Editing a minibinder against a bacterial aminoglycoside acetyltransferase

A lysine stood out at this site on bacterial aminoglycoside 6'-N-acetyltransferase: a long, charged side chain on a loop, beside a helical patch of leucine, phenylalanine and alanine.

The target sequence: MEKGISPIITLRPATIDDLKLLLYWDTQQHVIDCDPSEDWNWEFELGRAPVWREQLVSELQGEPIGFIQIIDPYYEETHYWGMVEPNKRAIDIWIGEEKNLNKGYGSFMMKLAILRCFANPEVTGILVDPLKSNHKAHRFYERLGFEWRQERVFDQSVCYVYELRKMQLALIPQALNKLGILYSTN

The starting design, a helical minibinder of 91 residues: MEDIDKYLTPEEVKEVDKILEKIVDILIEEMEEVEEELDKLAEEYRKKGKLTEKQKREYLRKFNEYAKLQNILQNVVRFMYERKKLRKKRQ

Folding the sequences together gives this model.
């Protein structure tokens, strides 16, 4: 059986050309439900590139489907994560439109983000902070090998903190093997 | 992304497509080989609850290689899709 390339998700930097799209995605109820108080301030933030942050658009065969932010929480300027060890990353992730939910795209986007983070050999772990009420996100991260660390309040939102440590990737090679599934079956 | 295909003949565009597809195939084959080695170490960890220090270093080396190959694949595939989009706009 010959391998094929379909579907392919890729990551690219978000730019000011994405402003209207990102503003539109902010209005989607499932995006709001993940963080109802978040103001991304896109017009300002897309115009700058601090070294502690990447803002990425995920594309399905070249068409935008979602967003990923990766930060270095030790250097992030507002110190949202407070006291944190150096050499970590924190990820925010969402799919822009409801029609693209529940198709495995989020899992693939997260795997790409994880590999992107760990391509830096100094990075030791990845943090995420879903709302305590977001049980779908809890199951999502747990399936990817993230481990619960604590319950924590961020700006009056009650969240769970999950972490994926680089050496714990021995516990998720099956998840990484699924990248090859896109190229090996009919 | 700049439309470099406008400087190429249709025959040259087809040849570039073939080269990029071959590069993708090679990257996938290399990544599959690295993935097999990672899976062997991951399975040993699951069975024994630990890796030796030599095995930990090998795991991290192979994982970093896999992550770098994935980044390269990402860039090549994105370039291929952007080229197709630009060709469609020209037509």
């Amino acid at each position: 059986m010959e391998k094929g390339i379909s579907p392919i998700i890729t990551l690219r930097p978000a730019t000011i050309d994405d402003l209207k799209l990102l503003l539109y995605w902010d209005t989607q109820q499932h995006v709001i439900d993940c963080d109802p108080s978040e103001d991304w301030n896109w017009e300002f933030e897309l115009g700058r590139a601090p070294v502690w942050r990447e803002q990425l658009v995920s594309e399905l065969q070249g068409e935008p489907i979602g967003f990923i932010q990766i930060i270095d929480p030790y250097y992030e300027e507002t110190h949202y994560w407070g006291m944190v060890e150096p050499n970590k990353r924190a990820i925010d992730i969402w799919i822009g439109e409801e029609k693209n939910l529940n198709k495995g795209y989020g899992s693939f986007m997260m795997k790409l983000a994880i590999l992107r983070c760990f391509a830096n050999p100094e990075v030791t772990g990845i943090l995420v902070d879903p709302l305590k009420s977001n049980h779908k996100a809890h199951r999502f991260y747990e399936r990817l090998g993230f481990e619960w660390r604590q319950e924590r309040v961020f700006d009056q939102s009650v969240c769970y903190v999950y972490e994926l440590r680089k050496m714990q990737l021995a516990l998720i090679p099956q998840a990484l093997n699924k990248l090859g599934i896109l190229y090996s079956t009919n | 992304m700049e439309d470099i295909d406008k400087y190429l003949t249709p025959e040259e565009v087809k040849e570039v497509d073939k080269i990029l597809e071959k590069i993708v195939d090679i990257l996938i084959e290399e990544m599959e080989e690295v993935e097999e080695e990672l899976d062997k170490l991951a399975e040993e960890y699951r069975k024994k609850g630990k890796l030796t220090e030599k095995q930990k270093r090998e795991y991290l080396r192979k994982f970093n290689e896999y992550a770098k190959l994935q980044n390269i694949l990402q860039n090549v595939v994105r370039f291929m899709y952007e080229r197709k989009k630009l060709r469609k706009k020209r037509q």

Every structure and effect described here was computed, and none was measured. Each candidate was made from the best design so far and compared with it.

Candidate 1 combined E35N, R78Q and Y81D, at binder positions that rested against the target's N177, R12 and Q61, respectively. What these edits did to predicted binding was weaken it. No reliable arrangement of the complex emerged, so the cause stayed unclear.

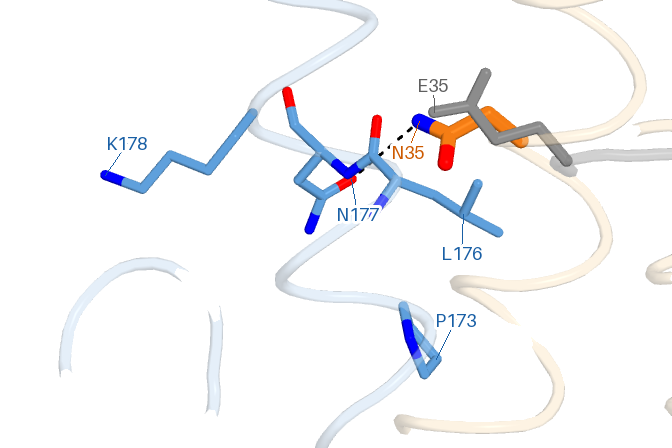
E35N near target P173, L176, N177 and K178, with the old side chain gray, the new one orange and target residues blue. The close-ups each come from a single predicted structure, whose polar contacts are dashed; the discussion ignores those that don't recur across predictions.

Candidate 2 paired R78E and Y81S with F63W. The binder's F63, on helix 2, nestled among target L115, F118, K166 and L169. This variant brought a loss in predicted affinity and could not be placed with confidence. Tryptophan may have fitted poorly, but the other edits could also have been responsible.

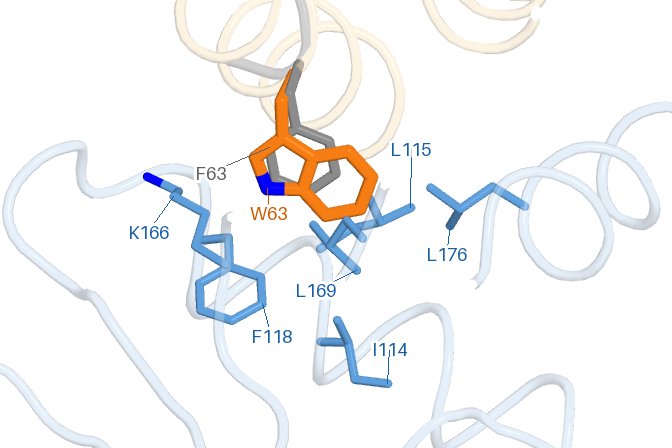
F63W laid onto the earlier pose, among target L115, F118, K166 and L169.

Candidate 3 carried L60Y and Q74W. The binder's L60 lay against target K166 and M167, while its Q74 hydrogen-bonded to the backbone of target I9 and L11 and touched T10 and L112. Basically, the pair pushed predicted binding downward, leaving the geometry uncertain. Tryptophan probably could not reproduce the hydrogen bonds of glutamine's slender amide.

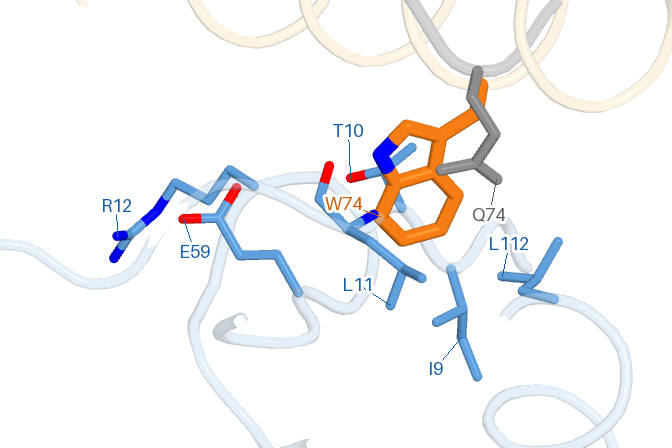
Q74W laid onto the earlier pose, near target I9, T10, L11 and L112.

Candidate 4 tried F63W with Y81N and Y45V, the last replacing a helix 1 tyrosine that touched target L171. Relative to the best design so far, it was predicted to be a poorer binder. With three aromatic residues changed and no dependable pose, none could be singled out.

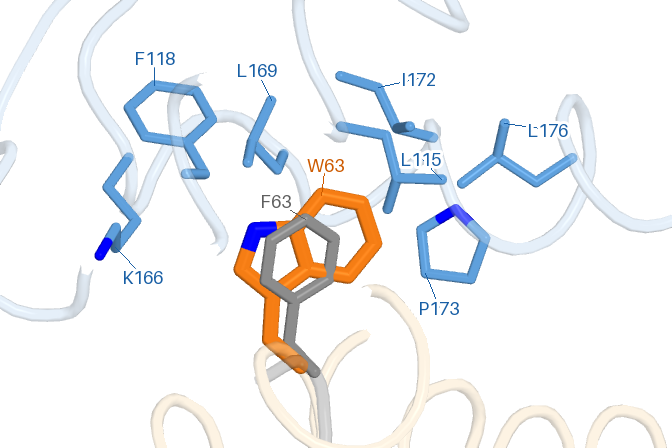
F63W beside target L115, F118, L169 and L176.

Candidate 5 made Y59L and L60I, next to the target's K166 loop. The binder's Y59 touched target M167, L169 and A170 and hydrogen-bonded to the L169 backbone. The predicted effect was to weaken binding. Placement was uncertain, though leucine's inability to form a side-chain hydrogen bond may have contributed.

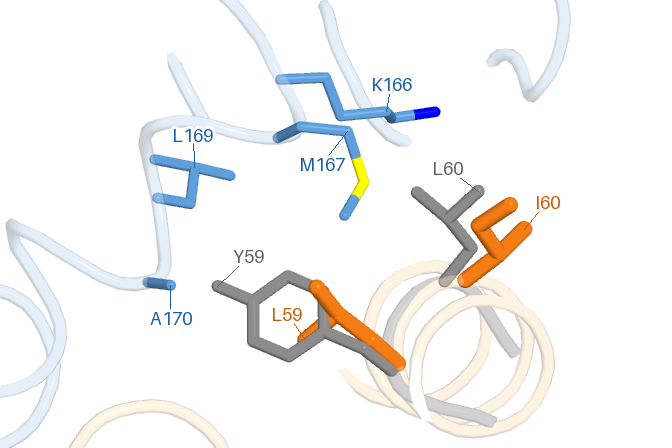
Y59L and L60I laid onto the earlier pose, with target K166, M167, L169 and A170.

Candidate 6 used F63M and Y81Q, swapping the rings beside target F118 and Q61 for flexible side chains. Predicted affinity fell, and the complex was poorly defined. Methionine is hydrophobic, but perhaps filled the space less well than a flat ring.

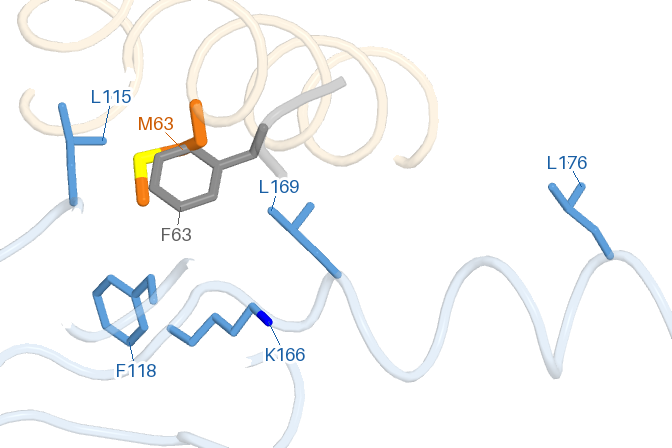
F63M among target L115, F118, K166 and L169.

Candidate 7 joined F63L to K56R and K85N. The binder's K56 touched target M167, and its K85 hydrogen-bonded to the backbone of target G62. These edits pushed modelled binding downward, with no trustworthy contacts to inspect. Larger, flexible and branched replacements for F63 had all accompanied losses, suggesting a preference for phenylalanine, although none was tested alone. The starting design remained the best so far.

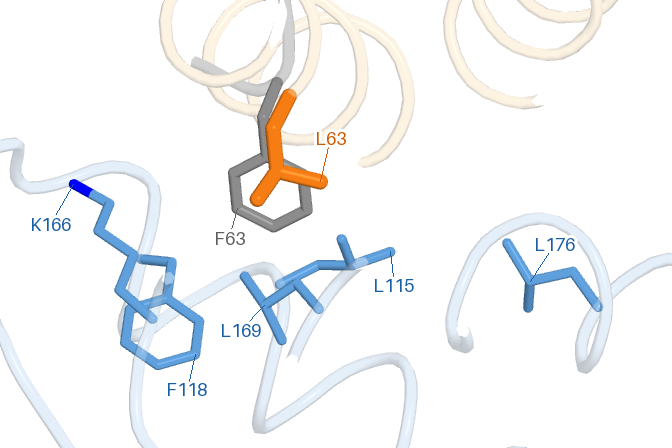
F63L among target L115, F118, K166 and L169.

Candidate 8 introduced E32D, Q70S and N71L. On the binder, E32 had no lasting target contact, Q70 lay against target L112 and L115, and N71 grazed target R116. Compared with the start, this was a better predicted binder, and all three edits were kept. S70 retained target L115 and hydrogen-bonded to Y183, L71 settled against target R116 and A119, and the binder's N64 gained target P121. Leucine plausibly suited the alanine and the hydrocarbon stem of the arginine, though its contribution was not isolated.

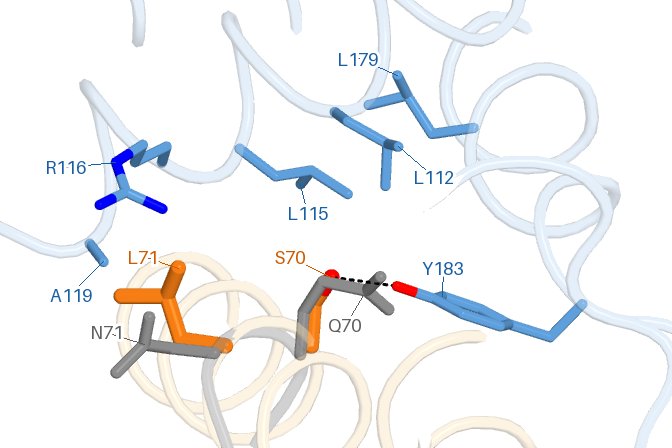
Q70S and N71L with target L112, L115, R116, A119 and Y183.

Candidate 9 carried E35V, D39Y and S70K. By then, binder E35 touched target L176 and hydrogen-bonded to the N177 backbone, binder D39 brushed both, and S70 met target L115 and Y183. What the edits did was weaken predicted binding. The binder adopted a different pose, with V35 on target F44, Y39 lacking a steady partner, and K70 in a salt bridge with the target's own D39. These contacts apparently did not make up for leaving the earlier arrangement.

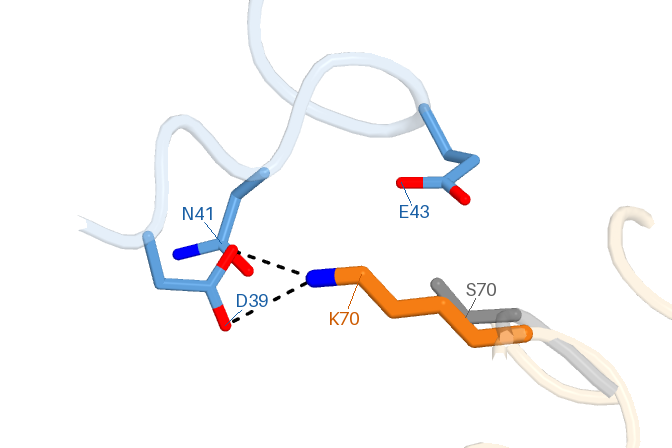
S70K near target D39, N41 and E43, with the old binder laid onto the new pose.

Candidate 10 combined I28L, at a helix 1 position then without steady target contact, and Y81N, which removed the ring lying on target Q61. The variant gained predicted affinity, and both edits were carried forward. L28 met target Y183, while N81 only skimmed target T10, Q61 and G62. Binder L38 also reached target P173, and binder K85 approached the similarly charged target R12. The added helix 1 packing may have helped, and the tyrosine at 81 seemed dispensable here.

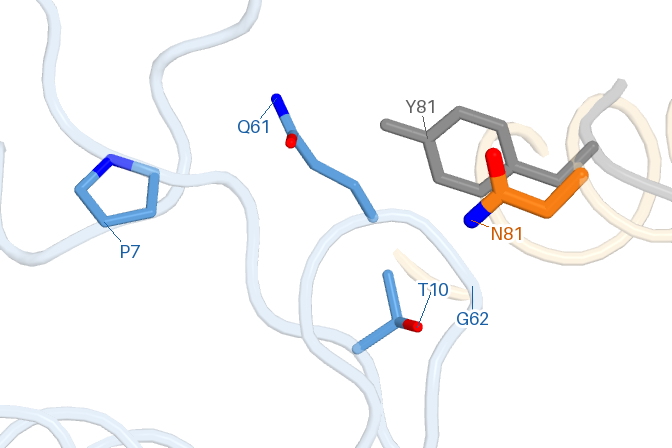
Y81N near target P7, T10, Q61 and G62.

Candidate 11 made E21F, L38E and L71F. E21 had no regular target partner, L38 touched target P173, and L71 covered target R116 and A119. Together they pushed predicted binding sharply downward, and no credible pose remained. Putting a charge against proline or crowding position 71 could each have disrupted hydrophobic packing.

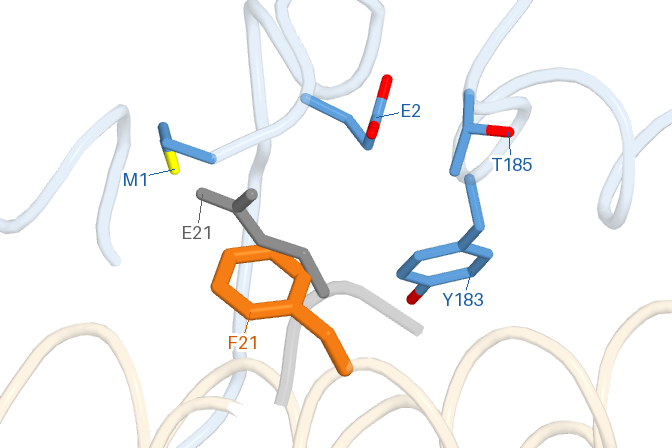
E21F with target M1, E2, Y183 and T185.

Candidate 12 brought Y7N, A67I and R78Q. Y7 sat in a binder loop without steady target contact, A67 faced target L115 and A119, and R78 lay on target R12. Relative to the best design so far, this was a far poorer predicted binder. I67 added target F118 and Q78 hydrogen-bonded to target T10, but the pose shifted, separating binder L38, Y59 and F63 from target P173, L169 and L115, respectively. The branched isoleucine may have wedged the surfaces apart.

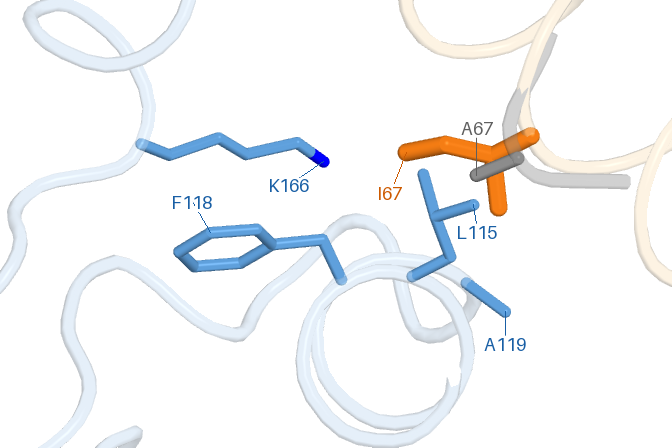
A67I against target L115, F118, A119 and K166.

Candidate 13 combined A42K, Q74F and N81L. A42 grazed target A170, N81 made only light contacts, and Q74 still bonded to the backbone of target I9 and L11. Their effect was to weaken predicted binding greatly, leaving the binder's position unresolved. As in candidate 3, an aromatic residue had replaced the amide at 74, making lost hydrogen bonds a plausible cause.

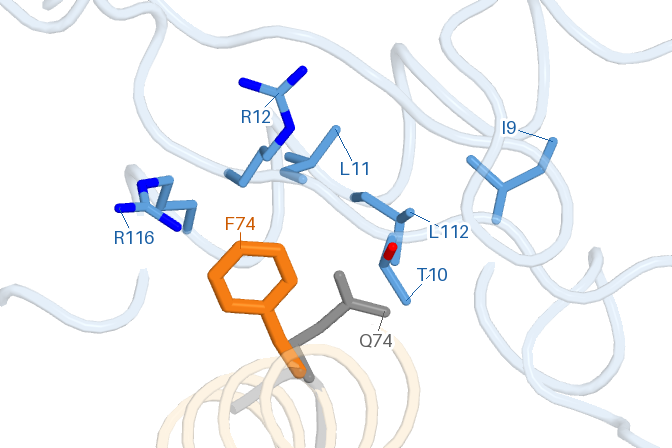
Q74F laid onto the earlier pose, near target I9, L11, L112 and R116.

Candidate 14 carried N64D, L73M and R78N. N64 lightly touched target F118 and P121, L73 had no consistent target contact, and R78 leaned on target R12. Predicted affinity rose, and all three edits were kept. D64 rested on target P121 and formed a salt bridge with K166, N78 kept target R12 and hydrogen-bonded to the L11 backbone, and M73 stayed unengaged. Binder Q74 traded its bond to target I9 for bonds to R116 and the L112 backbone. Binder A67 moved from target L115 to F118, and binder L38 lost target P173. Pairing opposite charges while removing an arginine from beside another probably helped.

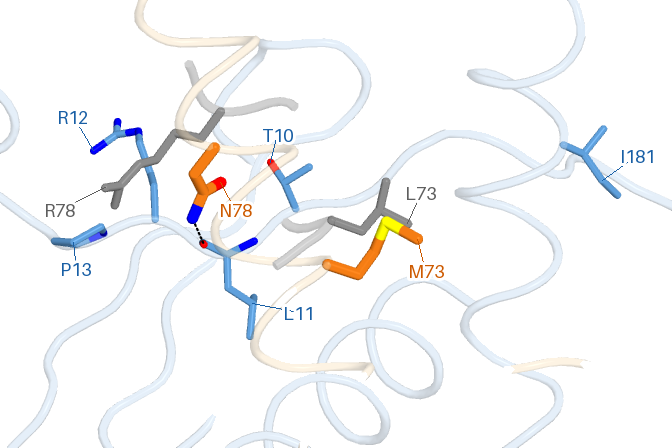
R78N and L73M with target T10, L11, R12 and I181.

Candidate 15 tried E2I and L51W, at loop positions without steady target contact, plus Y59F, where the tyrosine by then only brushed target L169. Basically, predicted binding went nowhere, and the edits were not kept. W51 reached target M167 and A170, F59 touched target A170, and binder Y45 regained target L171. The contacts did not explain why this extra packing brought no gain.

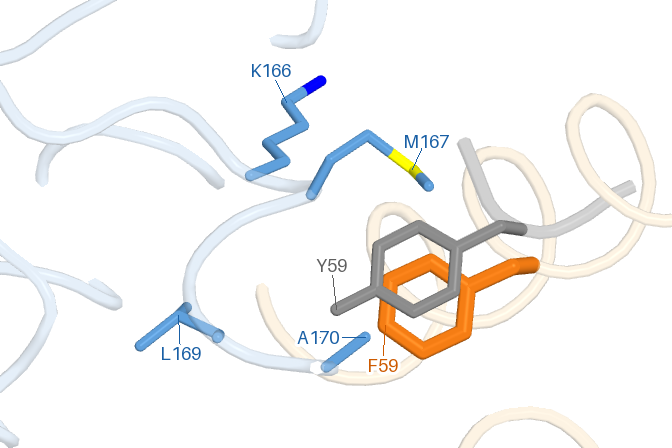
Y59F beside target K166, M167, L169 and A170.

Candidate 16 repeated L51W and Y59F with Y45F, at a position lacking steady target contact in the best design so far. Against that design, it was a poorer predicted binder. F45 met target L171, and W51 and F59 both covered target M167 and A170. The pose shifted, adding packing elsewhere but costing binder Q74 its hydrogen bonds to target L112 and R116. Comparison with candidate 15 pointed toward Y45F, although E2I also differed.

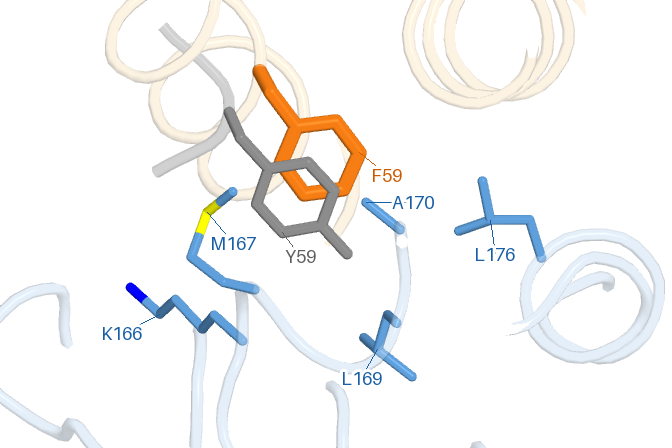
Y59F beside target M167, L169, A170 and L176.

The overall best was candidate 14, with a confidently modelled interface and far better predicted binding than the start. It carried I28L, E32D, N64D, Q70S, N71L, L73M, R78N and Y81N.

Its sequence: MEDIDKYLTPEEVKEVDKILEKIVDILLEEMDEVEEELDKLAEEYRKKGKLTEKQKREYLRKFDEYAKLSLIMQNVVNFMNERKKLRKKRQ

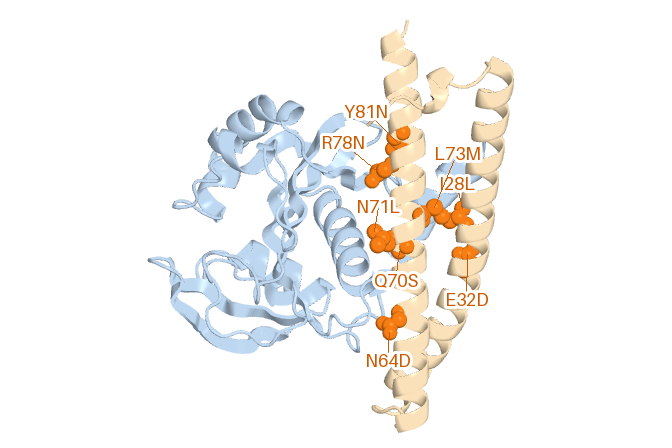
The final complex, with the target pale blue, the binder pale orange and side chains that differ from the start as orange spheres.

The predictions favored an interface carried by helix 2, although grouped edits left each individual preference an inference. At its hydrophobic center, binder L60 lay on target K166 and M167, F63 on target L115, F118 and K166, a small A67 on target F118 and A119, and L71 on target R116 and A119. Binder Y66 and a compact S70 also covered target L115.

Around that center, they favored matched polar groups: an acid at binder position 64 for target K166, glutamine at 74 for target R116 and the L112 backbone, asparagine at 78 for the target's L11 backbone, and lysine at 85 for target E59, despite nearby R12. They disfavored candidates that replaced the binder's F63, put aromatics at 71 or 74, enlarged 67, or placed lysine at 70 or glutamate at 38. Extra aromatic packing around target M167 and A170 brought no predicted benefit.